Exploring a nanobody interface on a bacterial repressor

The surface this nanobody covers on its target, a bacterial repressor protein, lies mostly near the C-terminus of the sequence shown. It consists of helices and adjoining loops, where leucines sit among lysines and exposed backbone groups. All structures and effects on binding described here come from computation, with no laboratory measurement behind them.

Target sequence: MAPIDPELLDIILKIDNVDDLTHFFEDIFTPAELDDLSLRWKLLKDLHKGMAQRKIADKYGISLCKITRGSKILKRKDSTVLKLLSARP

Starting nanobody: QVQLQESGGGLVQAGGSLRLSCAASGSIDSVYTTGWYRQAPGKQRELVAAIFSDGSELYANSVKGRFTISRDNAANTVYLQMNSLKPEDTAVYYCNVRLRTSDFNIETYWGQGTQVTVSS

Co-folded model of the target and the binder:
Amino acid sequence: MAPIDPELLDIILKIDNVDDLTHFFEDIFTPAELDDLSLRWKLLKDLHKGMAQRKIADKYGISLCKITRGSKILKRKDSTVLKLLSARP
Amino acid sequence: QVQLQESGGGLVQAGGSLRLSCAASGSIDSVYTTGWYRQAPGKQRELVAAIFSDGSELYANSVKGRFTISRDNAANTVYLQMNSLKPEDTAVYYCNVRLRTSDFNIETYWGQGTQVTVSS
């Protein structure tokens, strides 16, 4: 976890409601950074549902490079993202 | 292709315990996730607990320390031990199985649900 300060992660884990978490993210990130973060989650959801990569690229107007990165994450059986997506109701 | 049989629901007083069972049969070789979800009237269905093929577990914050998910691979059965039950735990509990049949194909199967009612 070298690229993320452990204190930041610990603070995030202590926030227990959506309003405070939303304000935390809005305080620490620019709107462009929040848009990119949201987009990465959305494309992972679409990949997990089996949407064709070309359709995802067209849907969001983004390069296949960003989508290929997401598909690599979902190919790993030990991926935390895959586990979280597979536990959604 | 996958059949789920749930059991163990019922009426219990607050502070009590119940154990739910979910037996899976059929084409289960590619099961990635087995989990318990619940839905109270007027509420959205929510995750309670899940167990993954590698044995790792995930719990909703509201049940951590009180509920335990476990798996018996020989019986193809997943259990939810529910201790220290509260009236807020009252809901229909659903077993769910997700099969990962390819890198990008997930098949989802739900049980019929079992009622858990916790009286105060």

Residues are numbered sequentially along each chain, without an antibody numbering scheme. Mutations are always in the binder, and each mutant is built from and compared with the parent, the best design so far.

1. What follows from Y to L at position 32, F to K at 52 and F to V at 104? The combination is computed to be strongly unfavorable. In the parent, Y32 in CDR1 hydrogen-bonds to the backbone of target K77, F52 in CDR2 lies against target K83, and F104 in CDR3 covers target S71 and K75. The mutant has no reliable pose, perhaps because it loses these rings and puts a positive charge beside K83.

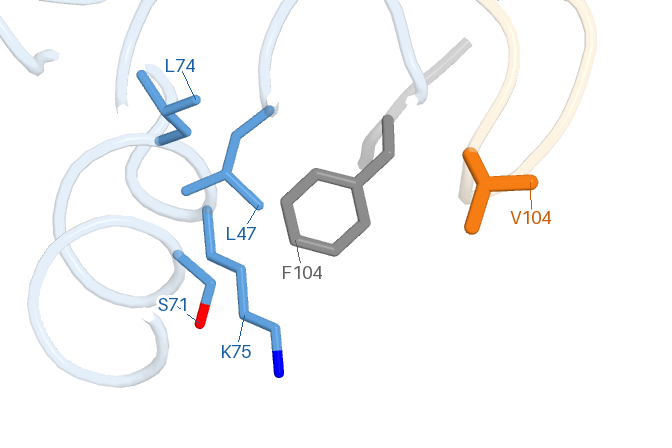
F to V at 104, overlaid on the parent's pose near target L47, S71, L74 and K75, with the old side chain gray, the new one orange and target residues blue. Only one of the repeated predictions is pictured each time, with dashes for its possible hydrogen bonds; the discussion ignores those that don't recur across predictions.

2. How does Y to F at position 32 fare with F to T at 52 and L to R at 58? It is computed to be very unfavorable, with no dependable placement. Threonine offers less surface to target K83, and arginine brings charge to a CDR2 position that grazes target L84 and A87. Either could contribute.

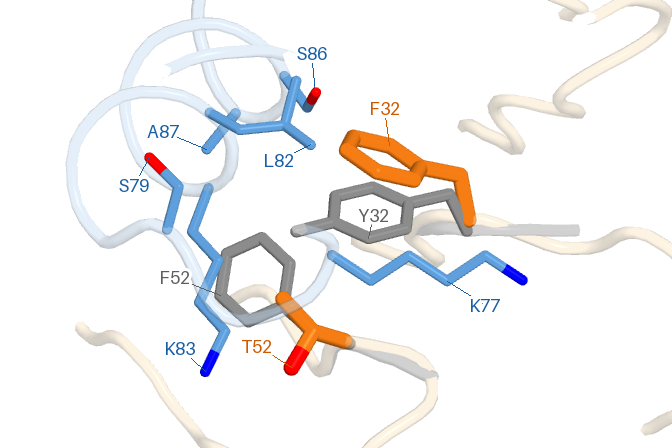
Y to F at 32 and F to T at 52, overlaid on the parent's pose near target K77, L82, K83 and S86.

3. What about F to E at position 52, D to E at 103 and F to W at 104? These are computed to be highly unfavorable, and the pose is uncertain. Glutamate might pair with target K83, but it gives up the ring resting there. Positions 103 and 104, both against target K75, also grow and may crowd it.

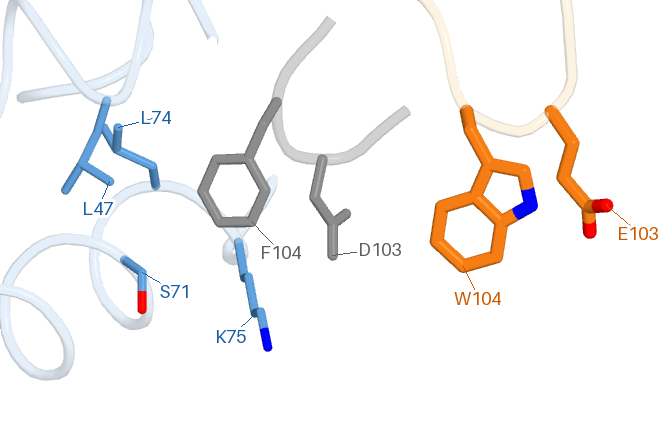
F to W at 104 and D to E at 103, overlaid on the parent's pose near target S71, L74 and K75.

4. What comes of D to Q at position 54, S to W at 56 and R to W at 100? The result is computed to be strongly unfavorable. In the parent, D54 forms a salt bridge and S56 a hydrogen bond with target K83, while R100 in CDR3 bonds to the backbone of target L74 and K75. No trustworthy pose emerges, plausibly because this polar network is dismantled.

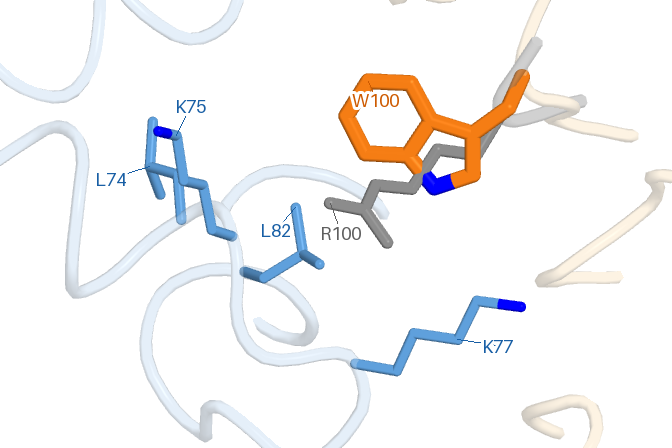
R to W at 100, overlaid on the parent's pose near target L74, K75, K77 and L82.

5. How do Y to D at position 32, T to S at 33 and L to W at 58 perform? They are computed to be very unfavorable, leaving the binding mode unresolved. Binder T33 and L58 only skim the target, whereas Y32 rests on target L82 and S86. A short, charged aspartate probably suits that leucine poorly.

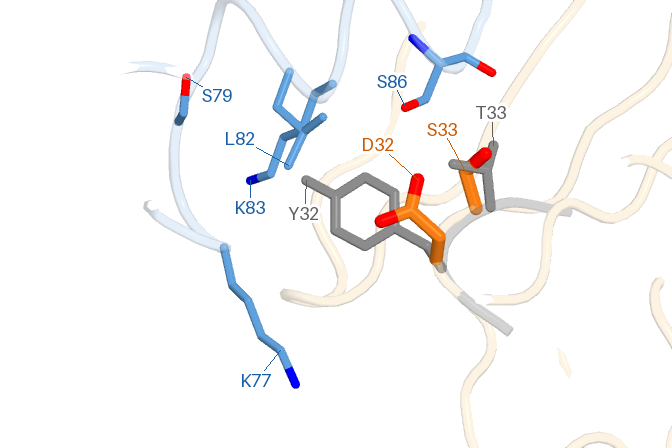
Y to D at 32 and T to S at 33, overlaid on the parent's pose near target L82, K83 and S86.

6. What is the effect of Y to F at position 32, R to K at 98 and F to Y at 104? The set is computed to be unfavorable. Phenylalanine cannot bond to target K77, and lysine has fewer donors than R98, which in CDR3 bonds to the backbone of target S86 and R88. With no reliable pose, the cause remains open.

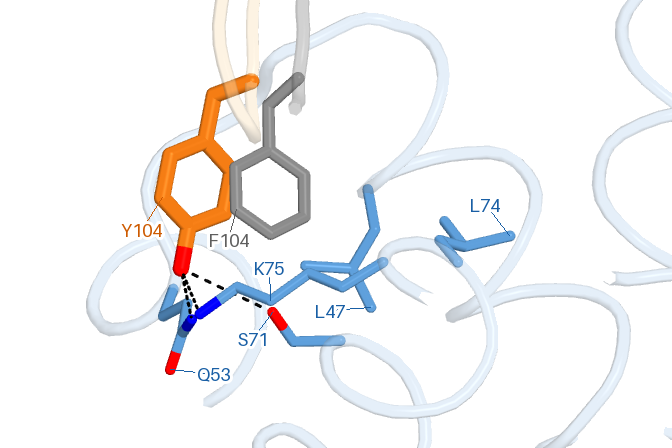
F to Y at 104, near target L47, Q53, S71, L74 and K75.

7. What happens with Y to H at position 32, T to G at 33 and F to Y at 104? This mutant is computed to be unfavorable and cannot be placed with confidence. Histidine offers target L82 a smaller, more polar ring, and glycine may loosen CDR1, but the effects cannot be separated.

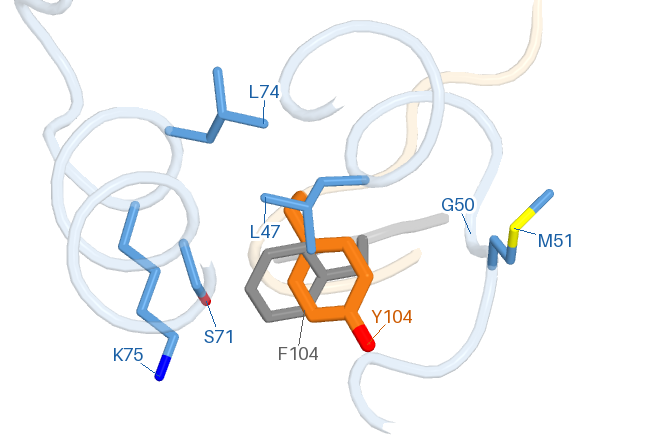
F to Y at 104, near target L47, M51, S71, L74 and K75.

8. What do Y to F at position 32, D to G at 103 and F to Y at 104 yield? They are computed to be favorable, and this mutant becomes the parent. Binder F32 gives up the bond to target K77 but packs against L82, K83 and S86. Y104 keeps target S71 and K75 and extends to L47, L74 and L82, while G103 only brushes the surface. Binder R100 adds bonds to the backbone of target R76 and K77, and I106 trades target H48 for L82. Glycine may let CDR3 settle closer, though no mutant tests it alone.

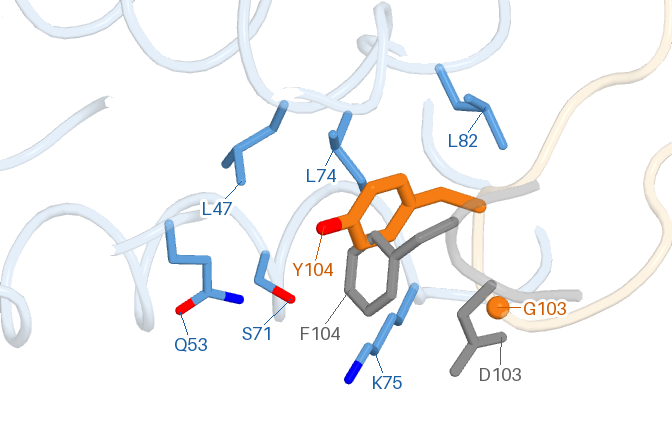
F to Y at 104 and D to G at 103, with the earlier binder overlaid on the new pose, near target L47, S71, L74, K75 and L82.

9. Where do D to S at position 29, T to G at 33 and R to W at 100 lead? The outcome is computed to be strongly unfavorable, with no credible pose. The CDR1 positions make little or no contact, whereas R100 bonds to the target backbone from L74 through K77. Tryptophan cannot reproduce that array of donors, making it the likeliest cause.

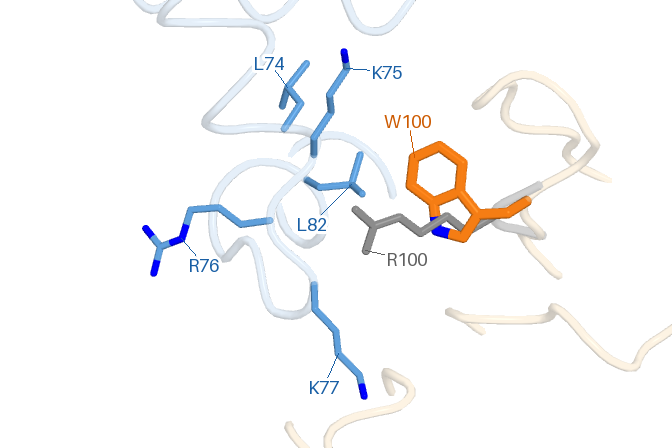
R to W at 100, overlaid on the parent's pose near target L74, K75, R76, K77 and L82.

10. How does the design respond to T to M at position 34, E to I at 57 and R to K at 98? The change is computed to be favorable, and all three mutations carry forward. Positions 34 and 57 make no lasting target contact before or after. Binder K98 keeps the backbone bond to target S86 but not to R88, and F32 loses touch with S86. These contacts do not explain the gain.

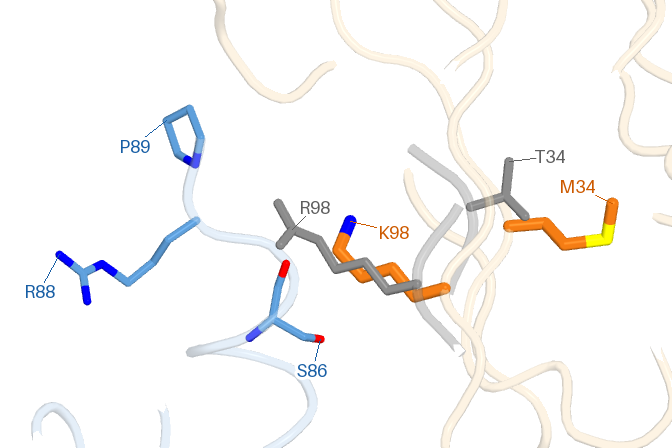
R to K at 98 and T to M at 34, with target S86, R88 and P89.

11. What results from I to L at position 28, T to G at 33 and S to E at 102? This set is computed to be favorable and gives the next parent. None of the new residues steadily touches the target. Binder L58 now packs against target L84, while K98 loses its hydrogen bond to S86. The benefit may be indirect, through loop shape or added negative charge near a basic surface.

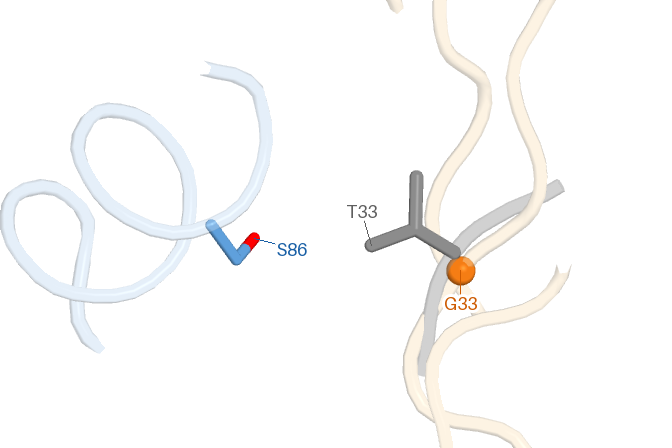
T to G at 33, with target S86.

12. What of F to Y at position 32, R to T at 100 and Y to R at 104? They are computed to be highly unfavorable. Binder Y32 regains the backbone bond to target K77, but T100 merely touches K77, losing arginine's hydrogen bonds, and R104 has no stable contact. Binder D54 also parts from target D78, and I106 from S86. The CDR3 losses probably outweigh the restored bond.

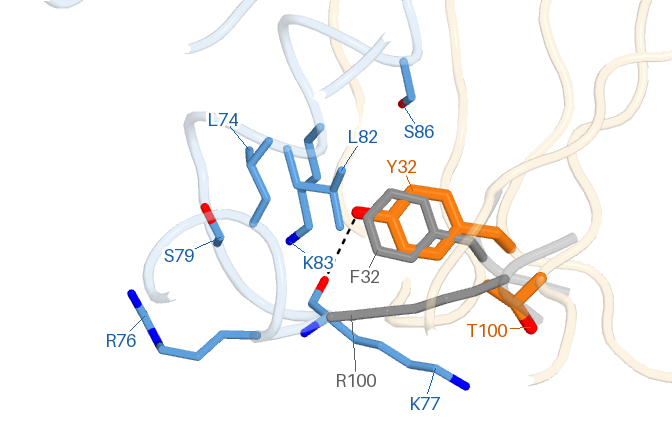
F to Y at 32 and R to T at 100, near target L74, R76, K77 and L82.

13. How do F to N at position 32, F to S at 52 and Y to M at 104 compare? The mutant is computed to be very unfavorable, and its pose is indeterminate. The parent's rings cover target L47, L74, L82 and K83, and smaller or more flexible side chains probably cover them less well.

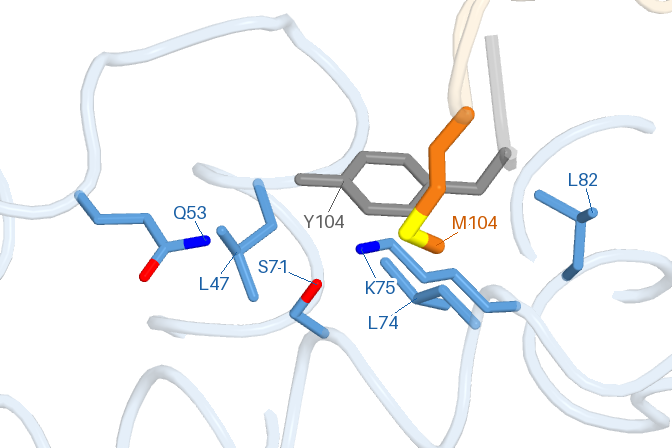
Y to M at 104, overlaid on the parent's pose near target L47, S71, L74, K75 and L82.

14. What follows from F to S at position 32, K to A at 98 and G to D at 103? This is computed to be strongly unfavorable, with no dependable pose. Serine and alanine shorten side chains that reach target L82, K83 and S86, while restoring aspartate beside target K75 may restrict CDR3.

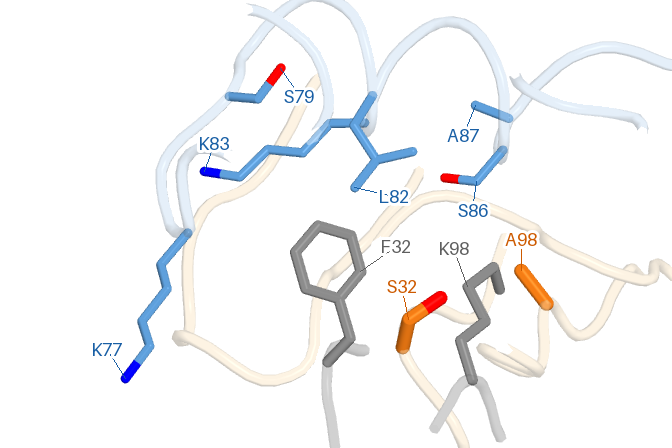
F to S at 32 and K to A at 98, near target L82, K83 and S86.

15. What comes of S to D at position 56, Y to K at 104 and I to S at 106? Together they are computed to be highly unfavorable, and placement is uncertain. Aspartate could still pair with target K83. However, lysine replaces a ring beside target K75, and serine removes the nonpolar bulk that CDR3 sets against target H48, L82 and S86.

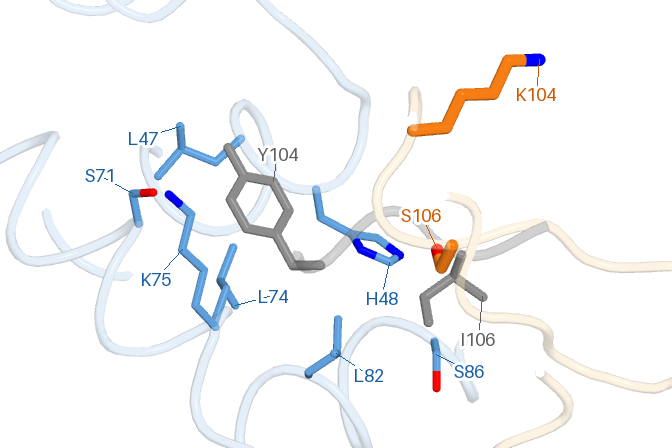
Y to K at 104 and I to S at 106, overlaid on the parent's pose near target H48, L74, K75 and L82.

16. How about S to V at position 56, K to R at 98 and I to L at 106? The combination is computed to be very unfavorable, without a convincing pose. Valine lacks the hydroxyl that bonds to target K83, and leucine branches differently against target H48 and L82. Arginine at 98 served earlier parents, so it seems a less likely cause.

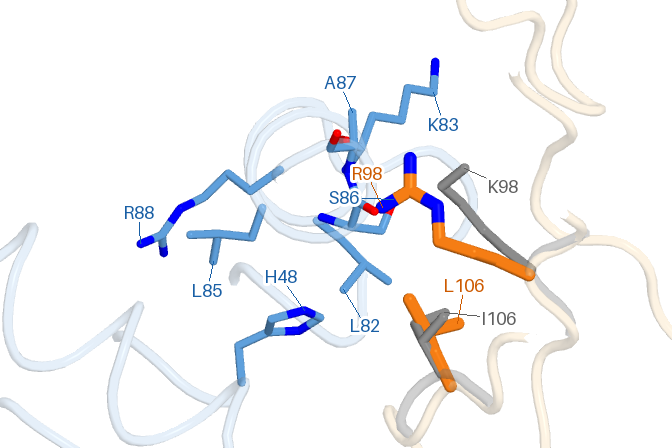
I to L at 106 and K to R at 98, overlaid on the parent's pose near target H48, L82, S86 and R88.

17. What is the effect of F to M at position 32, F to L at 52 and D to Y at 54? It is computed to be strongly unfavorable, with the pose unresolved. Tyrosine removes a like-charge encounter with target D78, but also the salt bridge to K83. Losing the rings that flank K83 may add to the cost.

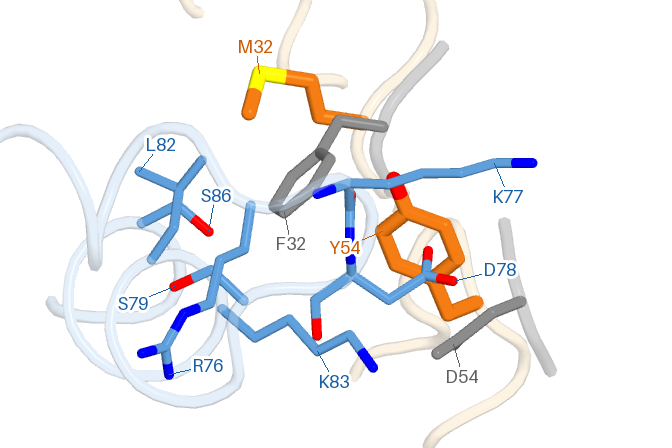
D to Y at 54 and F to M at 32, overlaid on the parent's pose near target D78, L82 and K83.

The best design is mutant 11, which accumulates the mutations of mutants 8, 10 and 11. It is computed to be far more favorable than the start, with moderate confidence in its interface.

Final nanobody: QVQLQESGGGLVQAGGSLRLSCAASGSLDSVFGMGWYRQAPGKQRELVAAIFSDGSILYANSVKGRFTISRDNAANTVYLQMNSLKPEDTAVYYCNVKLRTEGYNIETYWGQGTQVTVSS

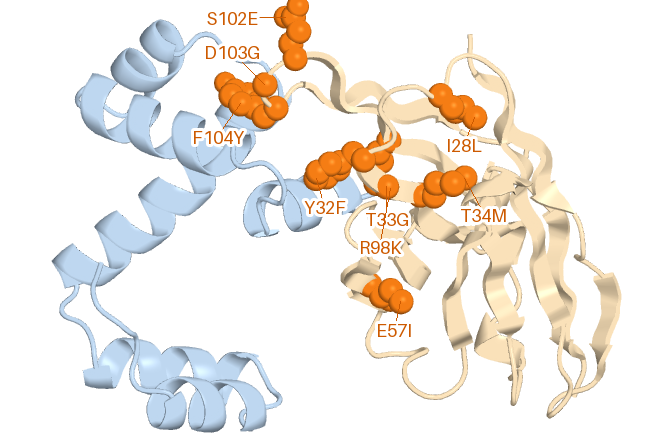
The final complex, with the target pale blue, the binder pale orange and side chains that differ from the start as orange spheres.

Because mutations always come in groups, preferences at single positions are inferences. The predictions favor arginine at binder position 100, bonding to the target backbone from L74 to K77, and tyrosine at 104, after a glycine at 103, covering target L47, L74 and L82. Around target K83, they favor phenylalanines at 32 and 52, aspartate at 54 and a hydrogen-bonding serine at 56. Binder I106 and L58 supply nonpolar packing, lysine or arginine at 98 meets target S86, and framework Y37 bonds to the backbone of target A87. The predictions disfavor combinations that replace R100, put small or charged residues in place of the rings, or strip away the polar partners of target K83.